# Antibody Fv designs against a Synechococcus DUF3764 protein

Target, a DUF3764 domain-containing protein from an unclassified Synechococcus: MSVLVMTVTTVITLKINVPFSEWVKSFDSDLGAQRHAEFGIKPLYRGVSKADRSKIVVIHQAPEGAADAFIQKYGEWISSHGVDLSTAEVGEWLEE

Starting Fv: VH: QVQLVQSGAEVKKPGSSVKVSCKTSGGPLRYLGVNWVRQAPGQGPEWMGRVLLNLGLPNYAQKFQGRITITADKSTSTAYMELSSLTSEDTAIYYCARSPGGSYFYELHYWGQGTLVTVSS VL: QSVLTQPPSASGTPGQRVTISCSGSSSNIGRNRVNWYQHLPGTAPKLLMSSNNKRPSGVPARFSGSKSGTSASLAISGLRSEDEADYYCASWDDSLDAAVFGGGTKLTVL

Backbone model:
């Protein structure tokens, strides 16, 4: 029996050391989609800062804590595509 | 400078458990991983798992699942690795290790001094 | 048995160039970055090479790394007696969900 957890909107900002167009290939890939789905993560948005082309934002709908668990498991893959995980800022938001 | 300071050597009997501590500087990084690696005599290093120090979130190598528990105490910036059901094959030097910024979970810049665990009757 | 395969030993004379190979698979080196560690007896391992070919601060330029396909190589030019040590390659393995290491190469400086 699985434990039911709250669905949240997760906003993540990160720095990348590759062009956004290169990073997005991994984020949009079939492998990326499979790995997100493993954690119940539904990507809602991905973007790059107008003011700073090295800063990206990702917005998910996901179970509470899923983004951290995903990054724990797949951090090598994430960082291999140019993400500096030391710059990560993560917030979980409730609708209402 | 980042330092990792481990608890002292232990001698254990087969079937018992060992818990090794690793105190390090914490800091605000969300994905600050403390990794556990052991090395038995005449063998290469073996990754056992890690914990995200500030979240208490562990990840275990499949080989050790069921016998290993890795925890963290954020207030003391200390990680713990407990290995149960010990056999003589668990005799090894146990290290904790981490990266400086959490950018890699396996790029281990900083290592503890090692903790010798000897399992014998 | 180690997931990554290294020759168990290597040797050279001072001033020579030696290489140490590391053979893996598509689930580790083929997809993921390679790190190298130097291990001197009585000390903890030291990160020698990161991200295939990046030298951490304090590592001499005579150390270099490369990766091709499912294999990696560490090269040491201008070999010195202090380079005598054990050398280990490491990578993440996507099938095992674990970091994996080579069995090690004992480098002897003759």
């Amino acid at each position: 029996m699985s434990v039911l957890v709250m669905t949240v909107t997760t906003v993540i900002t990160l720095k990348i050391n590759v062009p956004f167009s290169e990073w997005v290939k991994s984020f949009d890939s079939d492998l990326g989609a499979q790995r997100h789905a493993e954690f119940g993560i539904k990507p809602l948005y991905r973007g790059v800062s107008k003011a700073d082309r090295s800063k990206i934002v990702v917005i998910h709908q996901a179970p509470e804590g899923a983004a951290d668990a995903f990054i724990q498991k797949y951090g090598e893959w994430i960082s291999s595509h140019g993400v500096d995980l030391s710059t990560a800022e993560v917030g979980e938001w409730l609708e209402e | 400078q980042v330092q990792l300071v481990q608890s002292g050597a232990e001698v254990k009997k087969p079937g018992s458990s060992v818990k090794v501590s690793c105190k390090t500087s914490g800091g605000p990084l969300r994905y600050l991983g403390v990794n556990w690696v052991r090395q038995a005599p005449g063998q290469g290093p073996e990754w056992m798992g890690r914990v995200l120090l500030n979240l208490g979130l562990p990840n275990y190598a499949q080989k050790f699942q069921g016998r290993i528990t890795i925890t963290a105490d954020k207030s003391t910036s200390t990680a713990y690795m407990e290995l149960s059901s010990l056999t003589s094959e668990d005799t090894a030097i146990y290290y904790c290790a981490r990266s400086p910024g959490g950018s890699y979970f396996y790029e281990l810049h900083y290592w503890g001094q090692g903790t010798l665990v000897t399992v014998s009757s | 048995q180690s997931v990554l395969t290294q020759p168990p030993s290597a040797s050279g004379t001072p001033g020579q160039r030696v290489t140490i190979s590391c053979s893996g698979s598509s689930s580790n080196i083929g997809r993921n970055r390679v790190n190298w560690y130097q291990h001197l007896p009585g000390t903890a391992p030291k990160l020698l090479m990161s991200s295939n070919n990046k030298r951490p601060s304090g590592v001499p330029a005579r150390f270099s790394g490369s990766k091709s396909g499912t294999s990696a190589s560490l090269a040491i030019s201008g070999l010195r007696s202090e380079d005598e040590a054990d050398y280990y390659c490491a990578s993440w393995d996507d099938s095992l969900d674990a970091a994996v290491f080579g069995g090690g190469t004992k480098l002897t400086v003759l």

The site was largely helical. The heavy chain (HC) covered Asp68, Gln72 and a hydrophobic patch of Ile71, Leu85, Ala88 and Val90, while the light chain (LC) met Arg35, Lys73 and Glu76.

Binder residues are marked HC or LC, and all others belong to the target. Numbering is sequential along each chain. All structures and effects on binding described here were inferred by computation, not measured.

## Mutant 1

HC Gly101 to Asn with LC Asp97 to Asn was predicted to boost binding, and both were kept. LC Asn97 rested against Lys73 in place of a salt bridge, so that charge pair seemed dispensable. HC 101 only grazed Ser86 before and after, and HC Tyr31 lost touch with Val90. These contacts did not explain the gain.

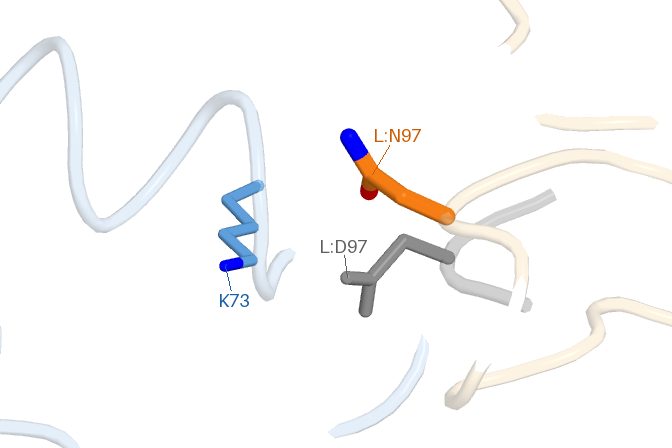
LC Asp97 to Asn beside Lys73, with the old side chain gray, the new one orange and the target blue. In every panel, a dashed line is a polar contact in that particular model; only those that persist from model to model count as bonds in the text.

## Mutant 2

HC Tyr31 to Lys and HC Leu57 to Ile made the Fv far less likely to bind than the running best, by the model. No reliable pose emerged. The tyrosine had hydrogen-bonded to Asp68 and lain against Ile71 and Ala88, while the leucine had met Asp68 and Gln72. A flexible, charged lysine was probably a poor cover for that hydrophobic patch.

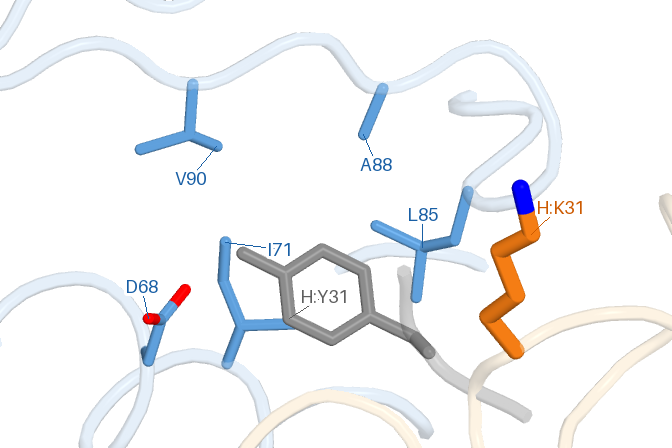
HC Tyr31 to Lys, laid onto the earlier pose near Asp68, Ile71 and Ala88.

## Mutant 3

With HC Leu29 to Ser and LC Asn32 to Tyr, the modelled interaction got stronger, giving a new running best. LC Tyr32 extended the asparagine's contact with Glu76 to Trp77 and Ser80, whereas HC Ser29 gave up close packing against Ser86. Glu76 switched its salt bridge from LC Arg33 to HC Arg50, and hydrogen bonds to Glu76 and Ser79 were lost. The added aromatic surface may have outweighed those losses, though neither substitution was tested alone.

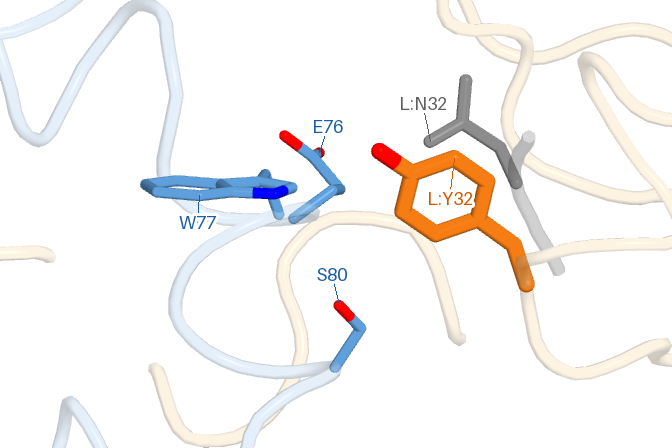
LC Asn32 to Tyr with Glu76, Trp77 and Ser80.

## Mutant 4

HC Phe105 to Leu and HC His109 to Ala left predicted binding about the same and were not kept. Leucine retained the ring's contacts with Glu76 and Leu85 but not Gly75, suggesting that a smaller hydrophobe could serve. HC 109 made no lasting contact in either form.

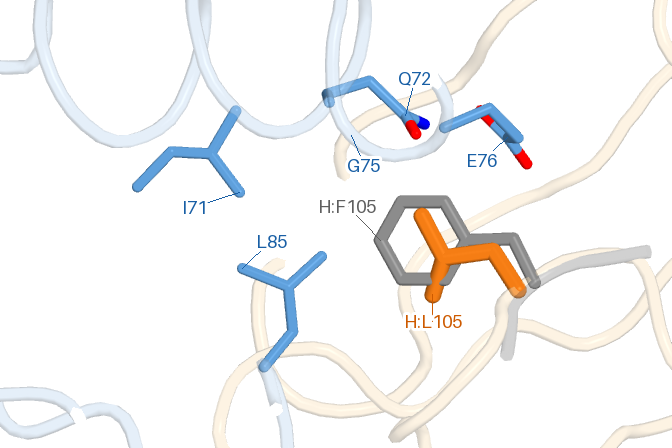
HC Phe105 to Leu near Gly75, Glu76 and Leu85.

## Mutant 5

Combining HC Arg30 to Thr with LC Tyr32 to Leu was predicted to diminish binding. Threonine lost the arginine's salt bridge to Asp68 and its packing against Val90. Leucine merely brushed Glu76, Trp77 and Ser80, where the ring had packed. Losing either the charge or the broad ring could have been responsible.

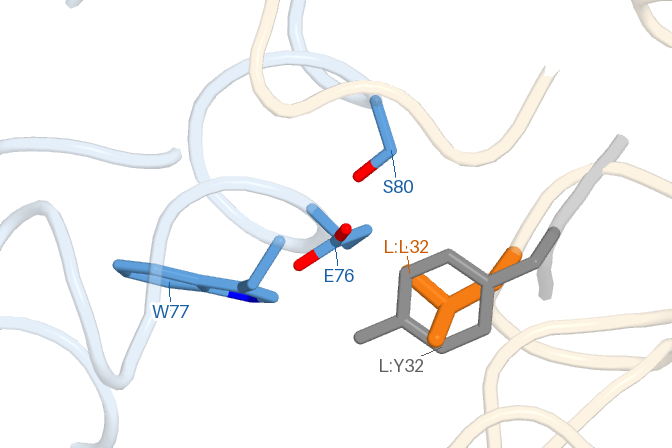
LC Tyr32 to Leu beside Glu76, Trp77 and Ser80.

## Mutant 6

After HC Tyr31 to Glu and HC Arg50 to Asn, the modelled interaction got much weaker. Neither new residue held the target, so the tyrosine's contacts vanished along with the arginine's bonds to Gln72 and Glu76. HC Arg30 also released Asp68 and Val90. Adding an acid and removing a base probably suited this acidic surface badly.

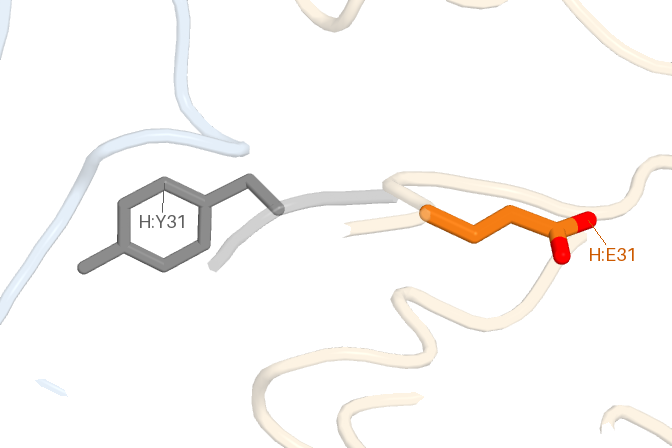
HC Tyr31 to Glu, with the old binder laid onto the new pose and no target residue near enough to draw.

## Mutant 7

The mutant carrying HC Tyr31 to Val and LC Tyr32 to Phe was much less likely to bind, by the model. Valine touched Leu85 instead of Asp68, Ile71 and Ala88, while phenylalanine kept Trp77 and Ser80 but lost Glu76. The short valine, with no hydroxyl to offer, seemed the likelier cause.

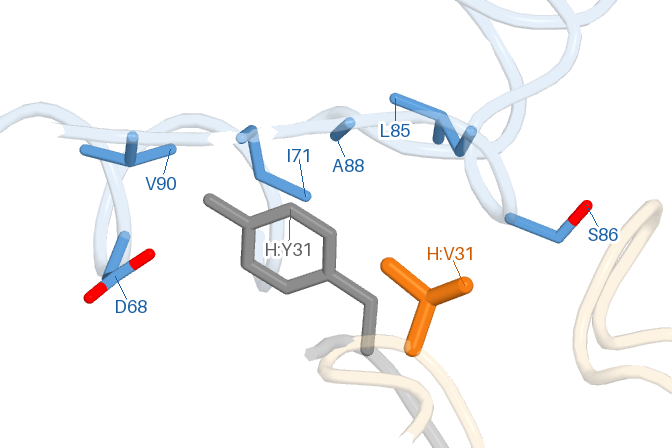
HC Tyr31 to Val with Asp68, Ile71, Leu85 and Ala88.

## Mutant 8

HC Tyr31 to His plus HC Asn101 to Val was predicted to diminish binding sharply. The complex could not be placed with confidence, leaving the new contacts unknown. HC Asn101 had only skimmed Ser86, so the main problem may have been histidine's shorter reach toward Asp68.

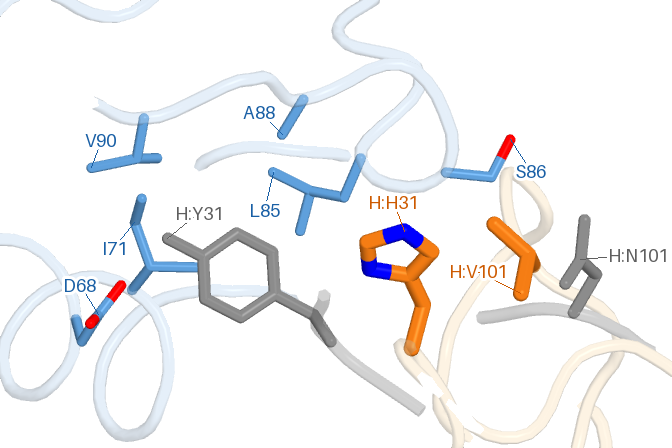
HC Tyr31 to His and HC Asn101 to Val, laid onto the earlier pose near Asp68, Ile71 and Ser86.

## Mutant 9

HC Ser29 to Thr and HC Tyr31 to Asn made the modelled interaction far weaker. Threonine lost the serine's faint contacts, and asparagine left the tyrosine's patch, only grazing Ser86. The pose shifted, parting HC Arg30 from Asp68. New hydrogen bonds to Asn17, Gln72 and Ser79 apparently could not compensate.

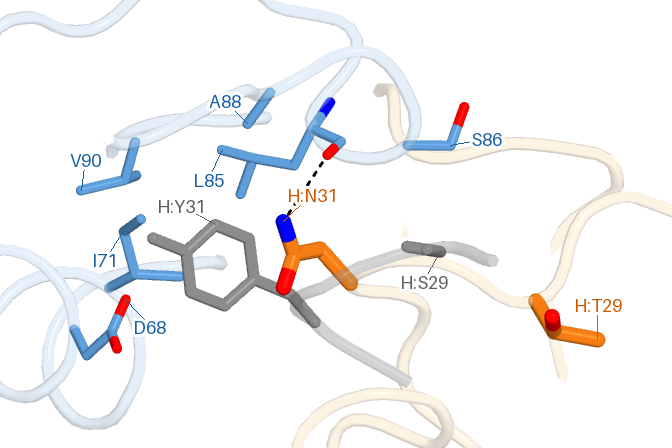
HC Tyr31 to Asn and HC Ser29 to Thr with Asp68, Leu85 and Ser86.

## Mutant 10

With HC Tyr31 to Asp and HC Leu55 to Phe, binding became far less likely, by the model. Both original residues had packed against Asp68, and the mutant had no dependable pose. Repulsion between the aspartates was a plausible cause, as was crowding by phenylalanine.

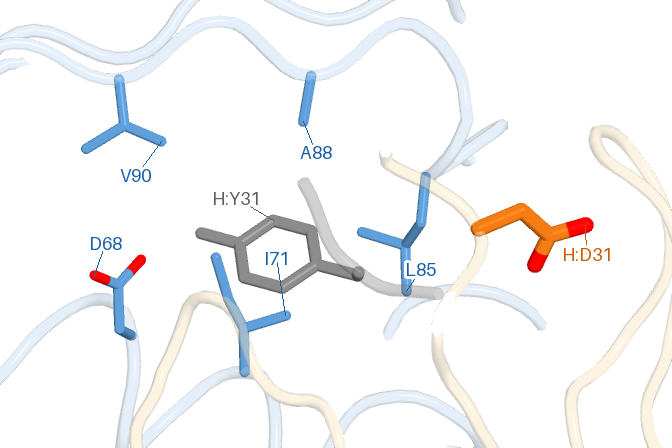
HC Tyr31 to Asp, laid onto the earlier pose beside Asp68, Ile71 and Ala88.

## Mutant 11

HC Tyr31 to Ser with LC Arg31 to Leu was predicted to diminish binding. Serine kept none of the tyrosine's contacts, and leucine lost the arginine's glancing touch on Trp77. As the Fv shifted, HC Arg30 left Asp68, while HC Leu32 found Ser86 and HC Leu57 found Ile71. That repacking may have partly offset the missing ring.

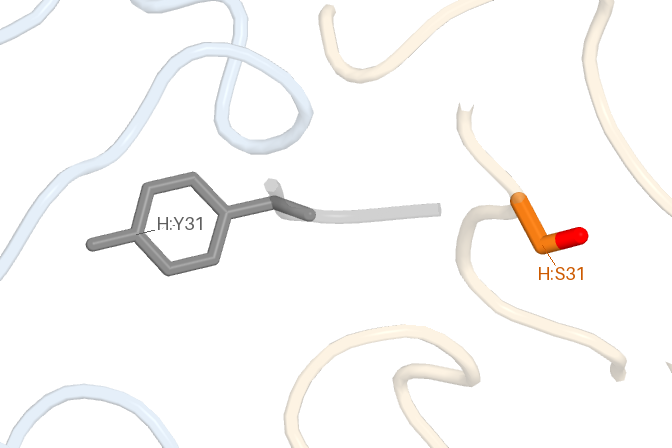
HC Tyr31 to Ser, with the old binder laid onto the new pose and no target residue within drawing range.

## Mutant 12

HC Leu57 to Met and HC Asn59 to Arg left the modelled interaction essentially unchanged, and the running best stood. Methionine added packing against Ala69 and Gln72. Arginine went beyond the asparagine's contact with Gln72, bonding to the backbone there and at Lys73 and pairing with Glu76. The cost of ordering and desolvating long side chains may have cancelled these gains.

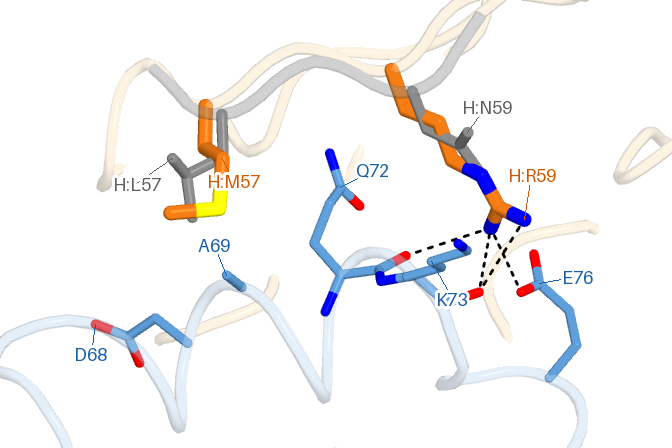
HC Leu57 to Met and HC Asn59 to Arg with Ala69, Gln72, Lys73 and Glu76.

## Mutant 13

Together, HC Leu52 to Tyr and LC Asp94 to Ser were predicted to diminish binding greatly. The Fv took a different pose, with the tyrosine at Leu85 and Ser86, whereas leucine had lain against Gln72. Serine lost the salt bridge to Arg35. Either the extra bulk or the missing charge could have unsettled the original arrangement.

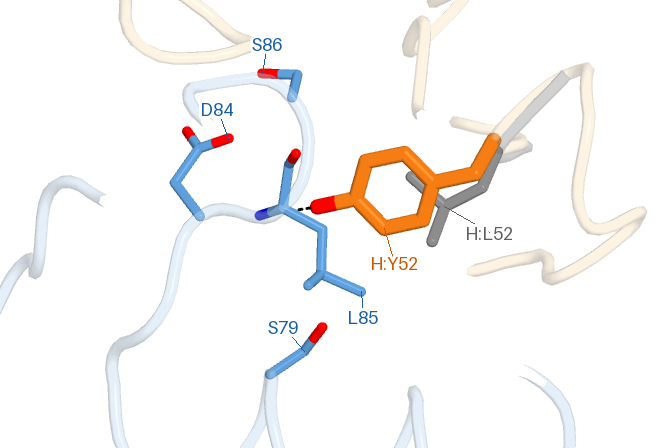
HC Leu52 to Tyr near Leu85 and Ser86, with the old binder laid onto the new pose.

## Mutant 14

With HC Tyr31 to Lys and LC Arg31 to Trp, the modelled interaction got much weaker. Lysine only brushed Ser86 rather than pairing with Asp68, and tryptophan sat loosely by Trp77 and His81. The pose shifted, and HC Arg30 lost its salt bridge. As in mutant 2, positive charge seemed unable to replace the ring.

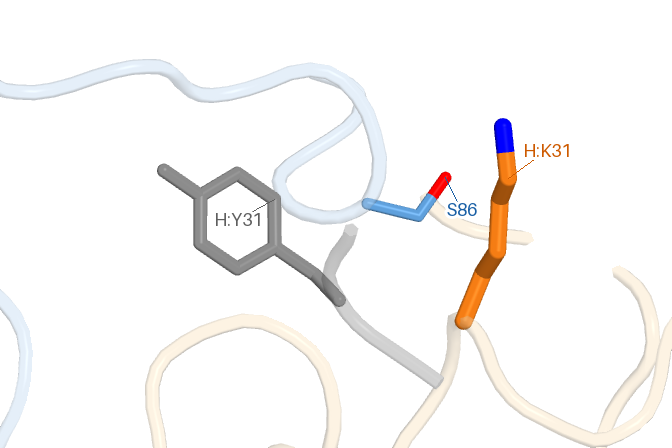
HC Tyr31 to Lys near Ser86, with the old binder laid onto the new pose.

## Mutant 15

HC Pro58 to Thr and HC Asn59 to Ser left the Fv about as likely to bind, by the model, and were dropped. Threonine made a backbone hydrogen bond to Gln72, which proline had hardly reached, while serine loosened the asparagine's packing there. The effects may have balanced.

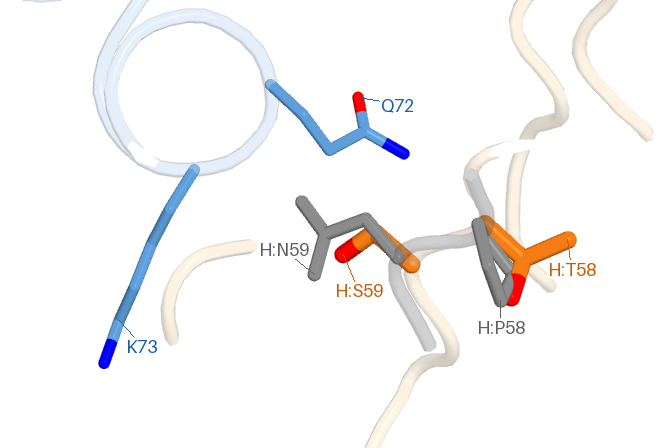
HC Asn59 to Ser and HC Pro58 to Thr beside Gln72 and Lys73.

## Mutant 16

HC Gly33 to Ala with HC Tyr106 to Thr was predicted to boost binding and became the running best. Threonine hydrogen-bonded to Glu76, where tyrosine had simply packed, and HC Phe105 traded Glu76 for Ile71. Both changes plausibly matched the local chemistry better. HC 33 had no lasting contact before or after, though alanine might have steadied its loop.

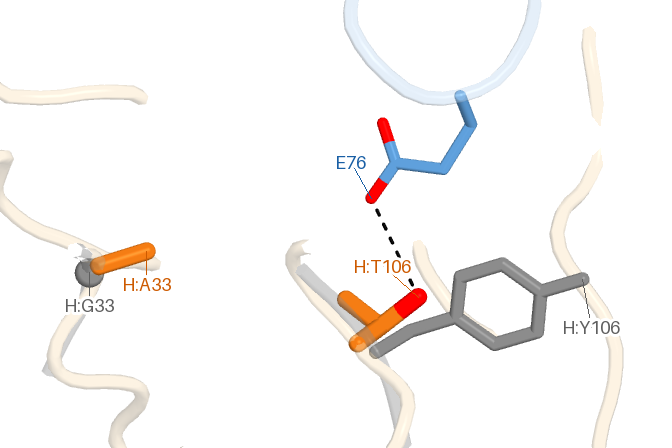
HC Tyr106 to Thr and HC Gly33 to Ala, shown with Glu76.

## Mutant 17

HC Tyr31 to Phe and HC Pro58 to Leu weakened the modelled interaction. Phenylalanine preserved the packing against Asp68, Ile71, Ala88 and Val90 but lacked the hydrogen bond to Asp68. Leucine gained a backbone bond to Gln72, while HC Ser103 lost its bonds to Asp84 and Ser86. The tyrosine hydroxyl probably mattered, although its effect was not isolated.

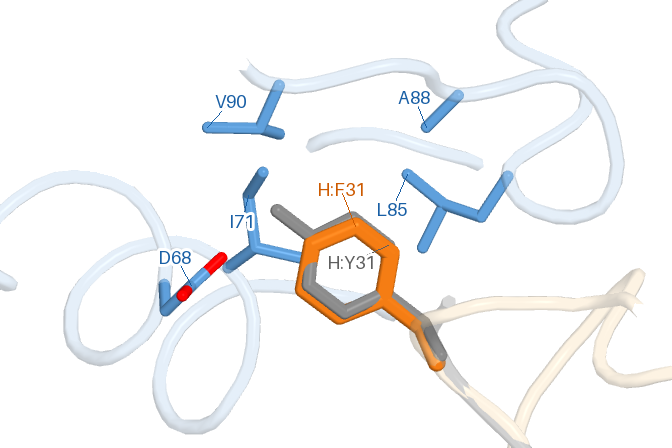
HC Tyr31 to Phe with Asp68, Ile71, Ala88 and Val90.

## What the target wants from a binder

Mutant 16 was the overall best, with a confidently modelled interface and much stronger predicted binding than the start. It carried HC Leu29 to Ser, HC Gly33 to Ala, HC Gly101 to Asn, HC Tyr106 to Thr, LC Asn32 to Tyr and LC Asp97 to Asn.

Final Fv: VH: QVQLVQSGAEVKKPGSSVKVSCKTSGGPSRYLAVNWVRQAPGQGPEWMGRVLLNLGLPNYAQKFQGRITITADKSTSTAYMELSSLTSEDTAIYYCARSPNGSYFTELHYWGQGTLVTVSS VL: QSVLTQPPSASGTPGQRVTISCSGSSSNIGRYRVNWYQHLPGTAPKLLMSSNNKRPSGVPARFSGSKSGTSASLAISGLRSEDEADYYCASWDDSLNAAVFGGGTKLTVL

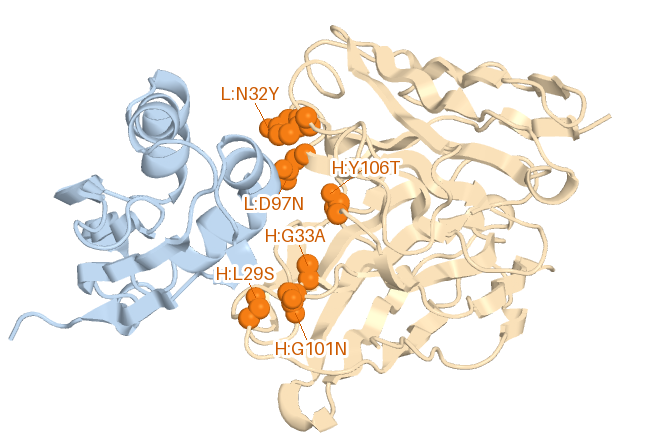
The final complex, with the target pale blue, the binder pale orange and side chains that differ from the start as orange spheres.

The predictions most consistently favored tyrosine at HC 31, with its ring on the hydrophobic patch and its hydroxyl at Asp68. Every mutant replacing it fared worse, although each carried a second substitution. They also favored arginines at HC 30 and HC 50 facing Asp68 and Glu76, an aromatic at LC 32 against Trp77, and a small hydrogen-bond donor at HC 106. HC 105 accepted either hydrophobe tried against Leu85, and HC 57 to 59 tolerated some variation without benefit.

The predictions argued against replacing HC Tyr31, removing those arginines, or combining bulk at HC 52 with loss of LC Asp94. New contacts never made up for a displaced pose.